Designing a minibinder for a putative dNMP kinase

The target is a putative dNMP kinase, or possibly one domain of it.

Target sequence: MSKIIAFTGLRGHGKDTAARALVRDYGYVQVNFADPLRKVCNLVYGVTFDEMLDPVLKEKALDRWPYKSPRELLQQIGTDMFRAYIDDTWVQAWKNEVTAILEGRKVNGFGGVREAAGVVCSDCRFLNEAAMIASLGGTLIKIEDPRKRAKLKLDERSLHQSEVEIDQLQVNWTITNDRGIRDLELAATCFADA

The starting design is an 86-residue minibinder: MDILPSNDPSQSLEQQIKILESLSRKVRKALKEAEEDPEEEGAGEKIEEYEEELERVQKAIDIVRGGIDDPAAFSETVRNHIEALR

Predicted starting complex, target first:
């Protein structure tokens, strides 16, 4: 049984739905590779987590200092500054957070430390992230929606470069998301029961 | 809905079978629940979909078990099956 479950796959293929089921029903704590970066941007620039996570707000320039969109801040700080200086910055930050949670060093509620059943990640995209998951004994699962994949093949020029890199990751399992939400949740949570 | 293992040696074939058996149990439970409420909209479609899923899961189990018995043949069989689903 894996205490670390990670999902990868193209945007909109079901990764967040899968992760949510593990958090909701199995007591997993979600920790994404982007979470430390979001914390840095929140602390330094005052951009809110809602602004960084909402698909509409993320794209709009803030109407206050620093007058950049949350997407631009995350990209410039995360890639052009931190990763350009130390390539595995966010992977190491993620490792520290995950190990703290699994070792019970983080407080999850009143009256003491609550031990998490595991950690789930829904945003694995890079080879060094996949390698970190493997080094901690985690299970990496690709979620593929064949209808969305078929549409992408019809319009090959729309494939983003980061999406090409996701397809190159070596994974432990692939879930074919070709049914409803309930079916995806059954497939995703079977890894917690084993 | 299918889950398929890779050739990644970091997870044993026995563990892969345990995961597939977990999925089979969860789908069987969902099928039983759908059969107990046949008046709900879409119940017949759900039942058919779950029966198909159980067949696919059993096929995956059989493939992985064949790999325990013949590991050399397993790698080619798994690769061909994954390619057929892409």
């Amino acid at each position: 049984m894996s205490k670390i479950i990670a999902f990868t796959g193209l945007r909109g293929h079901g990764k967040d739905t899968a992760a949510r089921a593990l958090v909701r029903d199995y007591g997993y704590v979600q920790v994404n590779f982007a979470d430390p970066l979001r914390k840095v941007c929140n602390l330094v620039y005052g951009v809110t987590f809602d602004e960084m996570l909402d698909p509409v707000l993320k794209e709009k320039a803030l109407d206050r200092w620093p007058y950049k969109s949350p997407r631009e801040l995350l990209q410039q700080i995360g890639t052009d500054m931190f990763r350009a200086y130390i390539d595995d910055t966010w992977v190491q930050a993620w490792k520290n957070e995950v190990t703290a949670i699994l070792e019970g060093r983080k407080v999850n509620g009143f009256g003491g430390v609550r031990e998490a059943a595991g950690v789930v990640c829904s945003d694995c995209r890079f080879l060094n992230e996949a390698a970190m998951i493997a080094s901690l004994g985690g299970t990496l699962i690709k979620i593929e929606d064949p209808r969305k994949r078929a549409k992408l093949k019809l319009d090959e020029r729309s494939l983003h470069q980061s999406e090409v890199e996701i397809d190159q990751l070596q994974v432990n399992w692939t879930i074919t998301n070709d049914r409803g939400i309930r079916d995806l949740e059954l497939a995703a949570t079977c890894f917690a029961d084993a | 809905m299918d889950i398929l293992p890779s050739n990644d040696p970091s997870q044993s074939l026995e563990q892969q079978i345990k995961i597939l058996e977990s999925l089979s149990r969860k789908v069987r439970k969902a099928l039983k629940e759908a059969e107990e409420d046949p008046e709900e909209e879409g119940a017949g479609e759900k039942i058919e979909e779950y029966e198909e899923e159980l067949e696919r899961v059993q096929k995956a189990i059989d493939i992985v078990r064949g790999g325990i018995d013949d590991p050399a043949a397993f790698s080619e069989t798994v690769r061909n099956h994954i390619e057929a689903l892409r």

The site lies near the target's C-terminus, where a loop containing N172 leads into a strand, W173 to T176, followed by R179 and a helix presenting R182, L186, C190 and D193. Every structure and change in binding described here is a computational prediction, not an observation.

Each mutant is built on and compared with the template, the best design so far. All swaps are in the binder, and residues numbered above 86 belong to the target.

1. What does M1Q do at the binder's N-terminus? It is predicted to weaken binding. M1 rests against the target's D183 and A187, and its backbone hydrogen-bonds to D178. Polar glutamine may suit that spot less well, but the mutant's placement is too uncertain to tell. The template stays.

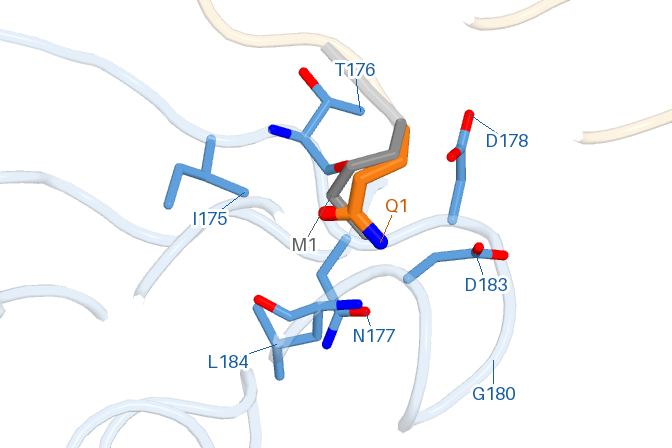
Binder swap M1Q near target D178 and D183, with the old side chain gray, the new one orange and target residues blue. These views use one predicted model apiece and draw its polar contacts as dashes; only those that persist from model to model count as bonds in the text.

2. How do N7D and A30V fare together? They give a predicted gain. Loop position 7 has no lasting target contact either way. In the first helix, A30 only grazes the target's R182 and L186, whereas the larger valine settles against L186. That nonpolar contact plausibly helps, although it is not tested alone and binder E33 loses its salt bridge to R182. Both swaps enter the template.

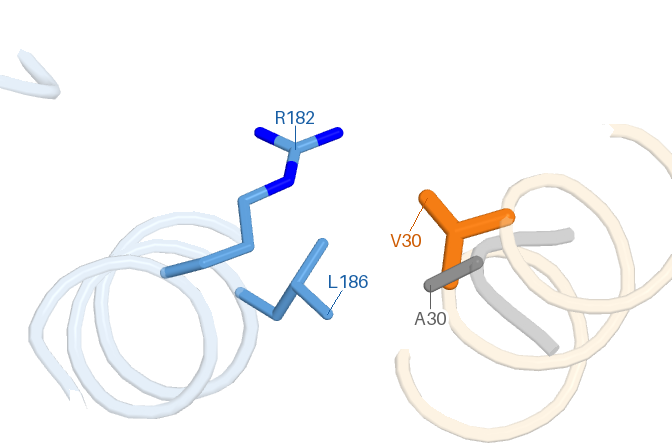
Binder swap A30V beside target R182 and L186.

3. What follows from D7E, Q11R, I19V and E52K? The mutant scores below the template. Position 7 stays clear of the target, V19 keeps isoleucine's partners, and R11 hydrogen-bonds to N172 and the G138 backbone. In the second helix, E52K gives up a salt bridge to R179 and brings a like charge in its place, a possible cause of the loss. None is kept.

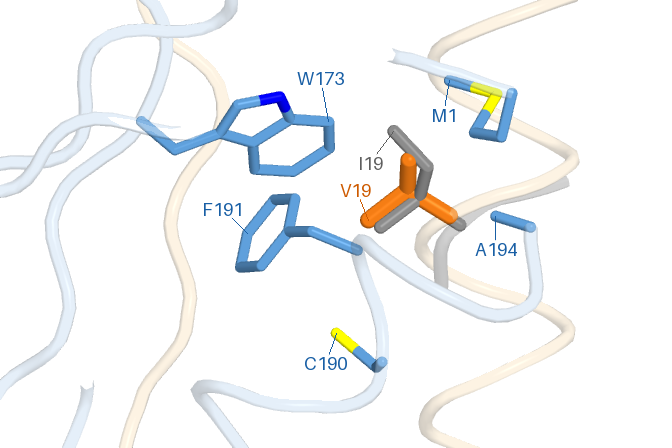
Binder swap I19V among target W173, F191 and A194.

4. Consider M1W, P5F, Q16M and Y50S: how does binding respond? The predicted loss is large. In the template, M1 touches the target's I175, D183 and A187, P5 and Q16 lie against W173, and Y50 skims the target helix. Bulky rings at positions 1 and 5 might crowd the interface, but without a reliable model of the complex, blame cannot be assigned. The template stands.

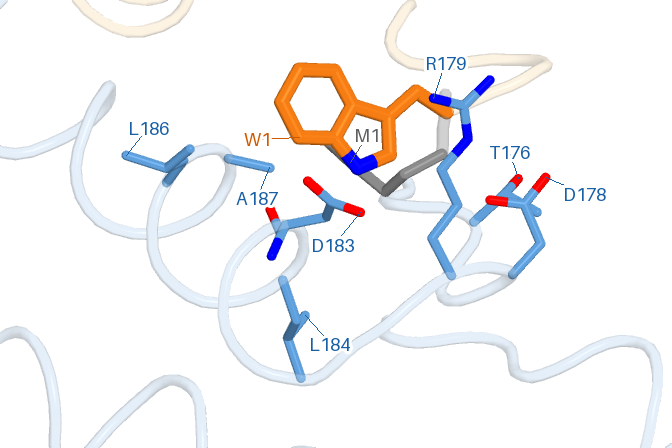
Binder swap M1W near target D178, D183 and A187.

5. And D2R, P5A, I19F and E52F? This mutant is far less likely to bind, by the model. The swaps alter D2, whose backbone pairs with T176, replace P5 and I19 on W173, and remove E52's salt bridge partner role with R179. Phenylalanine may be too large between W173, F191 and A194, though the new contacts cannot be determined. All are discarded.

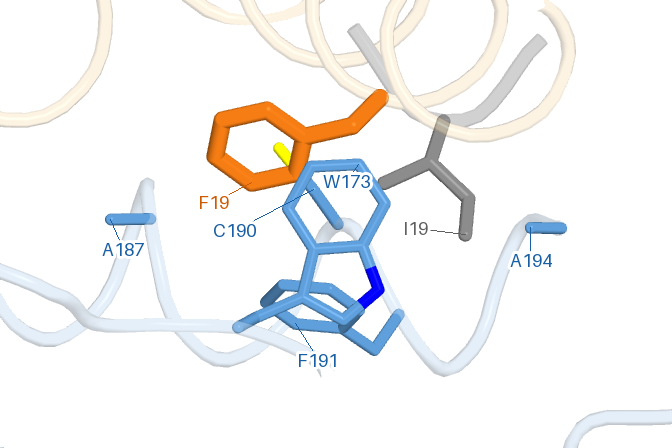
Binder swap I19F beside target W173, F191 and A194.

6. What happens with L23Y, in the first helix? It is predicted to strengthen binding greatly. Leucine touches the target's L186 and C190, while tyrosine lies across A187 and C190. Its broad ring probably covers these small side chains better. The binder's N-terminus also rearranges: M1 lets go of D178, D183 and A187, I3 reaches A187, and D2 forms a salt bridge with R179. This single swap earns the credit and joins the template.

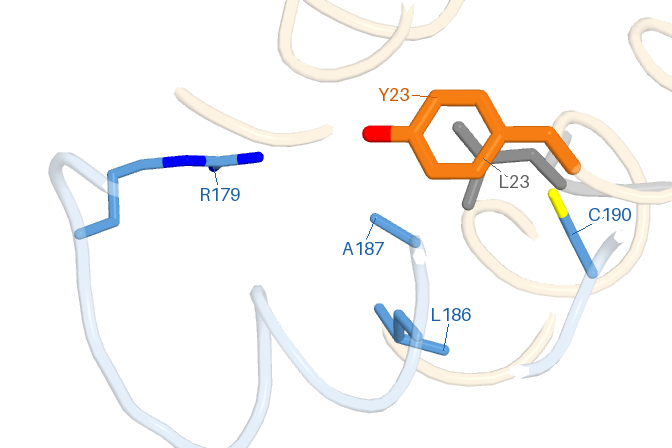
Binder swap L23Y near target L186, A187 and C190.

7. How does P5K, in the binder's short strand, compare? It is predicted to be deleterious. Proline's ring sits against W173, whereas lysine merely brushes N172. D2 also loses its backbone bond to T176 and its salt bridge to R179, suggesting that proline both covers the tryptophan and holds the strand in place. P5 stays.

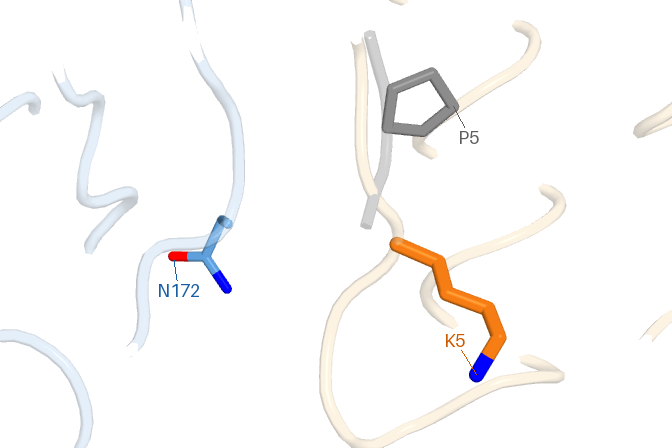
Binder swap P5K near target N172, with the old binder laid onto the new pose.

8. What comes of Y23L, R25K, K26R and I82F? The mutant scores far below the template. L23 keeps C190 but loses A187. R26 retains lysine's hydrogen bonds to the target's Y26 and T189 and its salt bridge to D193, though it leaves L186. Positions 25 and 82 make little or no contact. Undoing the tyrosine is the likeliest cause, given mutant 6. The template is unchanged.

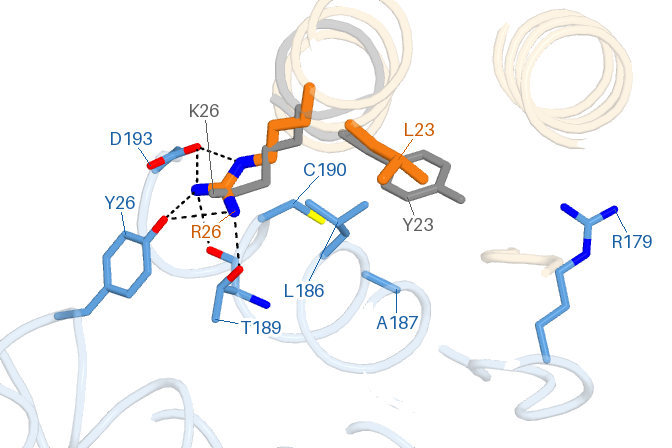
Binder swaps K26R and Y23L near target Y26, A187, C190 and D193.

9. Where do D8S, Q16E, I19V and V64L leave the design? It is more likely to bind, by the model. D8 hardly reaches Q170, while S8 hydrogen-bonds to N172, and binder Q11 shifts its hydrogen bonding from W173 to N172. E16 stays against W173, V19 adds A194 to its contacts with W173 and F191, and position 64 is off the interface. Better polar pairing around N172 may explain the gain. I19V also appeared in mutant 3, so it is no guarantee of improvement. All four are carried forward.

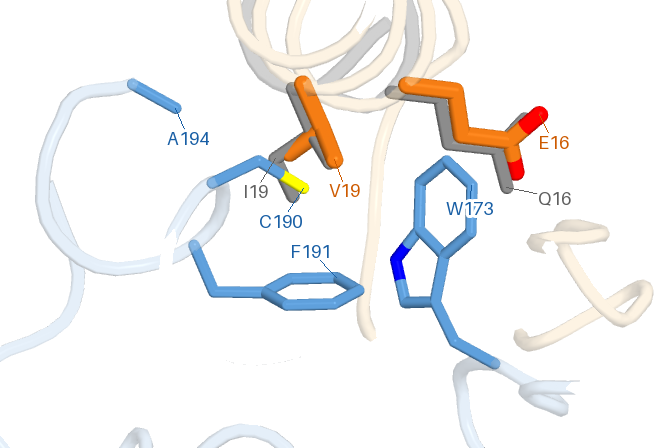
Binder swaps I19V and Q16E near target W173, F191 and A194.

10. What is the effect of the charge reversal E48K? It is predicted to be neutral. Neither side chain at this position in the second helix has a lasting contact with the target, which probably explains why its charge matters so little. The template keeps E48.

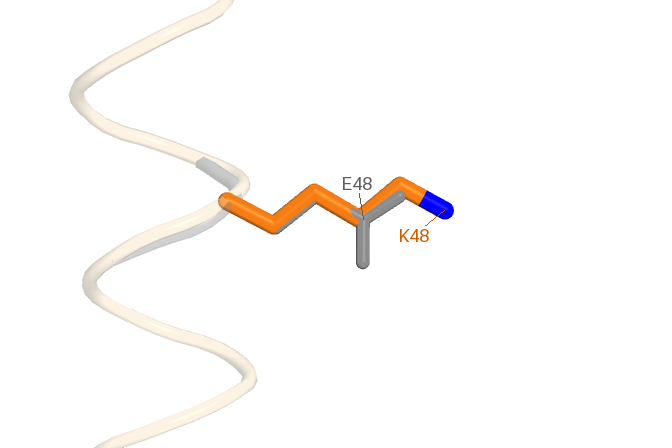
Binder swap E48K, with no target residue close enough to be drawn.

11. How do P5V, S6M, S8G and E33Q perform? They bring a large predicted loss. The strand appears to slip: V5 pairs with the T174 backbone instead of covering W173, M6 trades serine's backbone bond to N172 for contact with W173, and binder I3 leaves that tryptophan. G8 cannot supply serine's side-chain bond to N172, and Q33 reduces the salt bridge with R182 to a hydrogen bond. Any of these could contribute, and none is adopted.

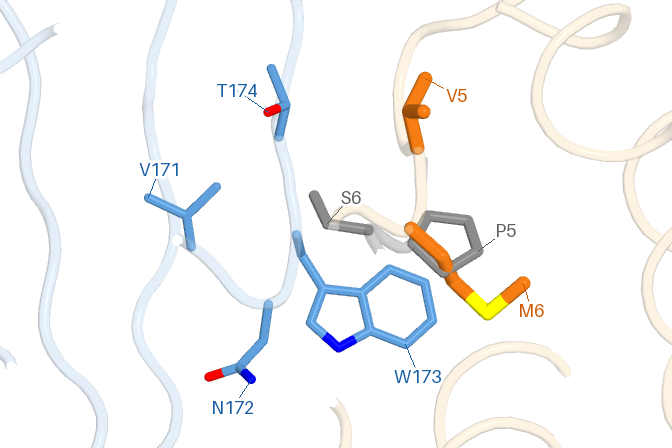
Binder swaps S6M and P5V along target V171 to T174.

12. What about S6N with Y23L? The pair is predicted to weaken binding sharply. The template's S6 nestles against V171 and N172, and Y23 covers L186, A187 and C190. The model cannot place this mutant with any certainty. Losing the tyrosine could suffice, so the effect of asparagine remains unknown. The template stays.

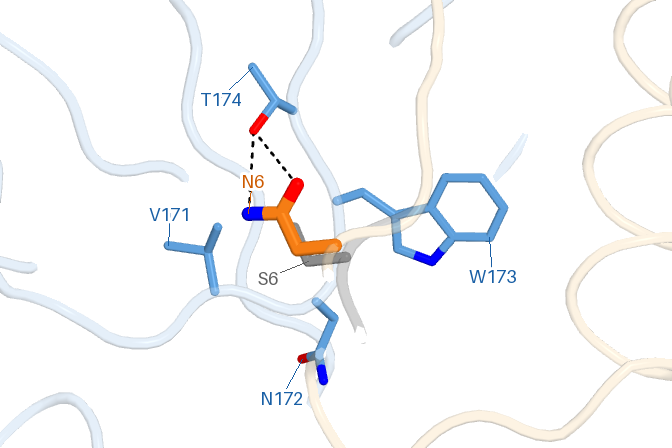
Binder swap S6N near target V171, N172 and W173.

13. How does the set Q11F, E16N, S22E and E33R rank? It scores far below the template. F11 gives up glutamine's hydrogen bonds to N172, and R33 loses the salt bridge to R182, while N16 still touches W173. E22 drops serine's bond to the C190 backbone and puts a negative charge beside D193. Lost polar pairing and repulsion probably add up, and the set is dropped.

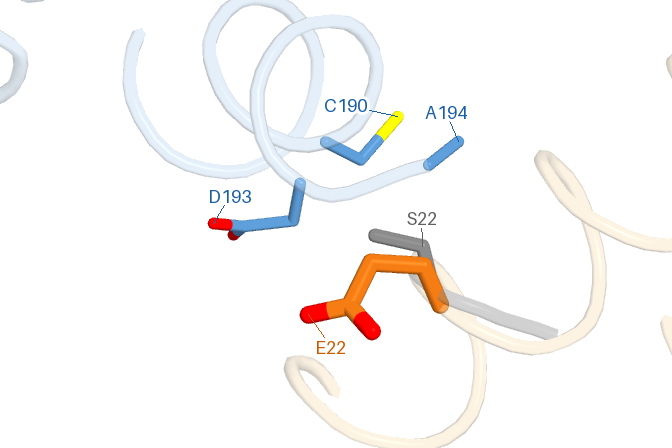
Binder swap S22E beside target C190, D193 and A194.

14. What do V19P, L20Y, E49T and Y50H do? They are predicted to be strongly deleterious. In the template, V19 and L20 meet W173, E49 grazes R179, and Y50 hydrogen-bonds to D183. Proline lacks the backbone NH a helix needs and may distort the first helix, but no dependable structure emerges to check this. The template stands.

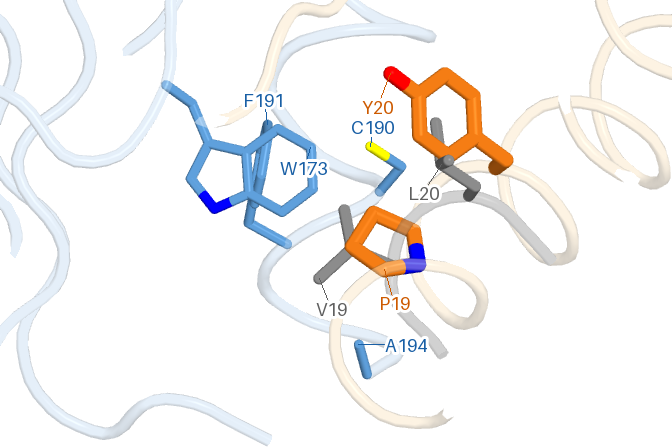
Binder swaps V19P and L20Y near target W173, F191 and A194.

15. What results from M1L, D2S, A73L and F74S? Binding is predicted to strengthen. L1, like methionine in this template, only skims T176, and positions 73 and 74 stay off the target. S2 keeps the backbone bond to T176, shedding both aspartate's repulsion from D178 and its salt bridge to R179. With this trade-off, the contacts do not clearly explain the gain. All four enter the template.

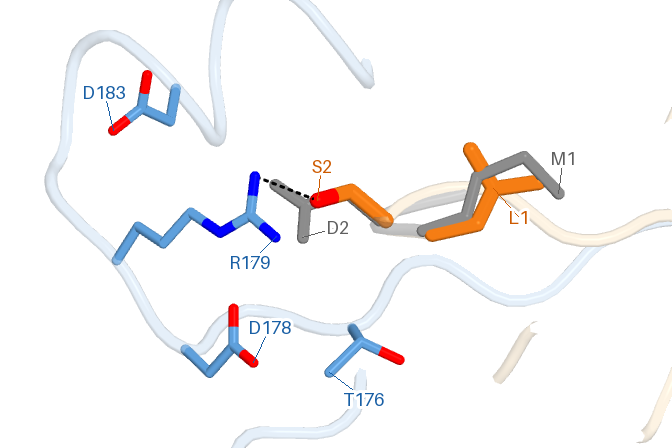
Binder swaps D2S and M1L near target T176, D178 and R179.

16. How do E16M, K26E, K46E and R86K fare? The predicted loss is large. M16 still touches W173, and positions 46 and 86 give up only marginal contacts. Binder K26 hydrogen-bonds to the target's Y26, lies along L186, T189 and C190, and forms a salt bridge with D193. Glutamate keeps only L186 and faces D193 with a like charge, making K26E the main suspect. Nothing is kept.

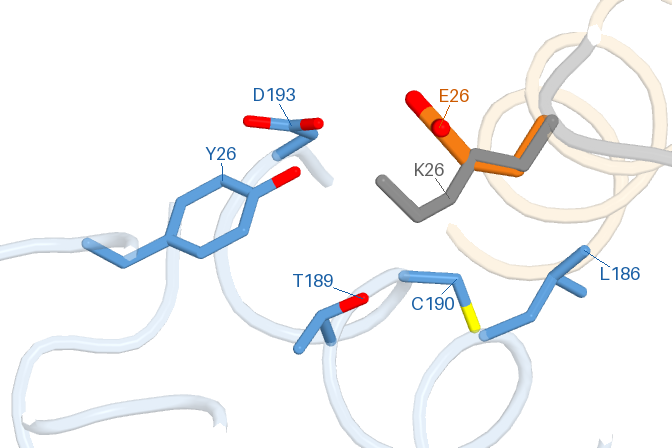
Binder swap K26E near target Y26, T189 and D193.

The best design is mutant 15, which scores far above the start and has a confidently predicted interface. It carries M1L, D2S, N7D, D8S, Q16E, I19V, L23Y, A30V, V64L, A73L and F74S.

Final sequence: LSILPSDSPSQSLEQEIKVLESYSRKVRKVLKEAEEDPEEEGAGEKIEEYEEELERVQKAIDILRGGIDDPALSSETVRNHIEALR

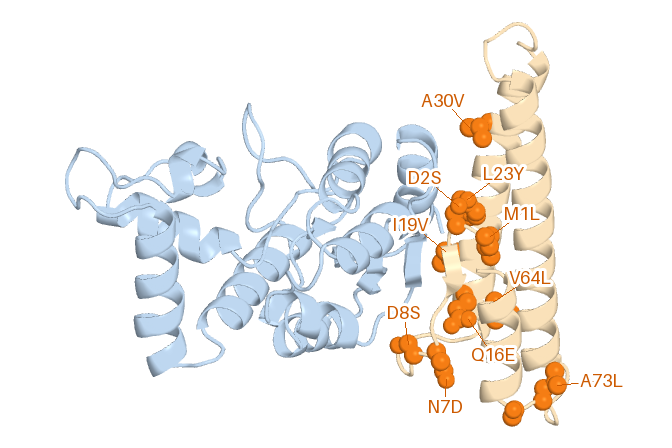
The whole final complex, with the target pale blue, the binder pale orange and side chains that differ from the start as orange spheres.

The predictions favor a binder that grips both the target's strand and its helix. Along the strand, binder positions 2, 4 and 6 pair through their backbones with T176, T174 and N172, while polar S8, S10 and Q11 hydrogen-bond to N172. W173 is covered by P5, the aliphatic I3, V19 and L20, and E16. Along the helix, the model favors tyrosine at 23 over A187 and C190, valine at 30 against L186, a small polar residue at 22, a positive charge at 26 for D193 and a negative one at 33 for R182. Y50 and E53 add polar links to D183 and R179.

Only Y23 and P5 have support from single swaps among these contacts, so the other preferences are more tentative. The predictions argue against replacing those two, putting acids beside D193, removing the acidic partners of R182 and R179 in the binder's helices, or placing proline or a bulky ring at position 19.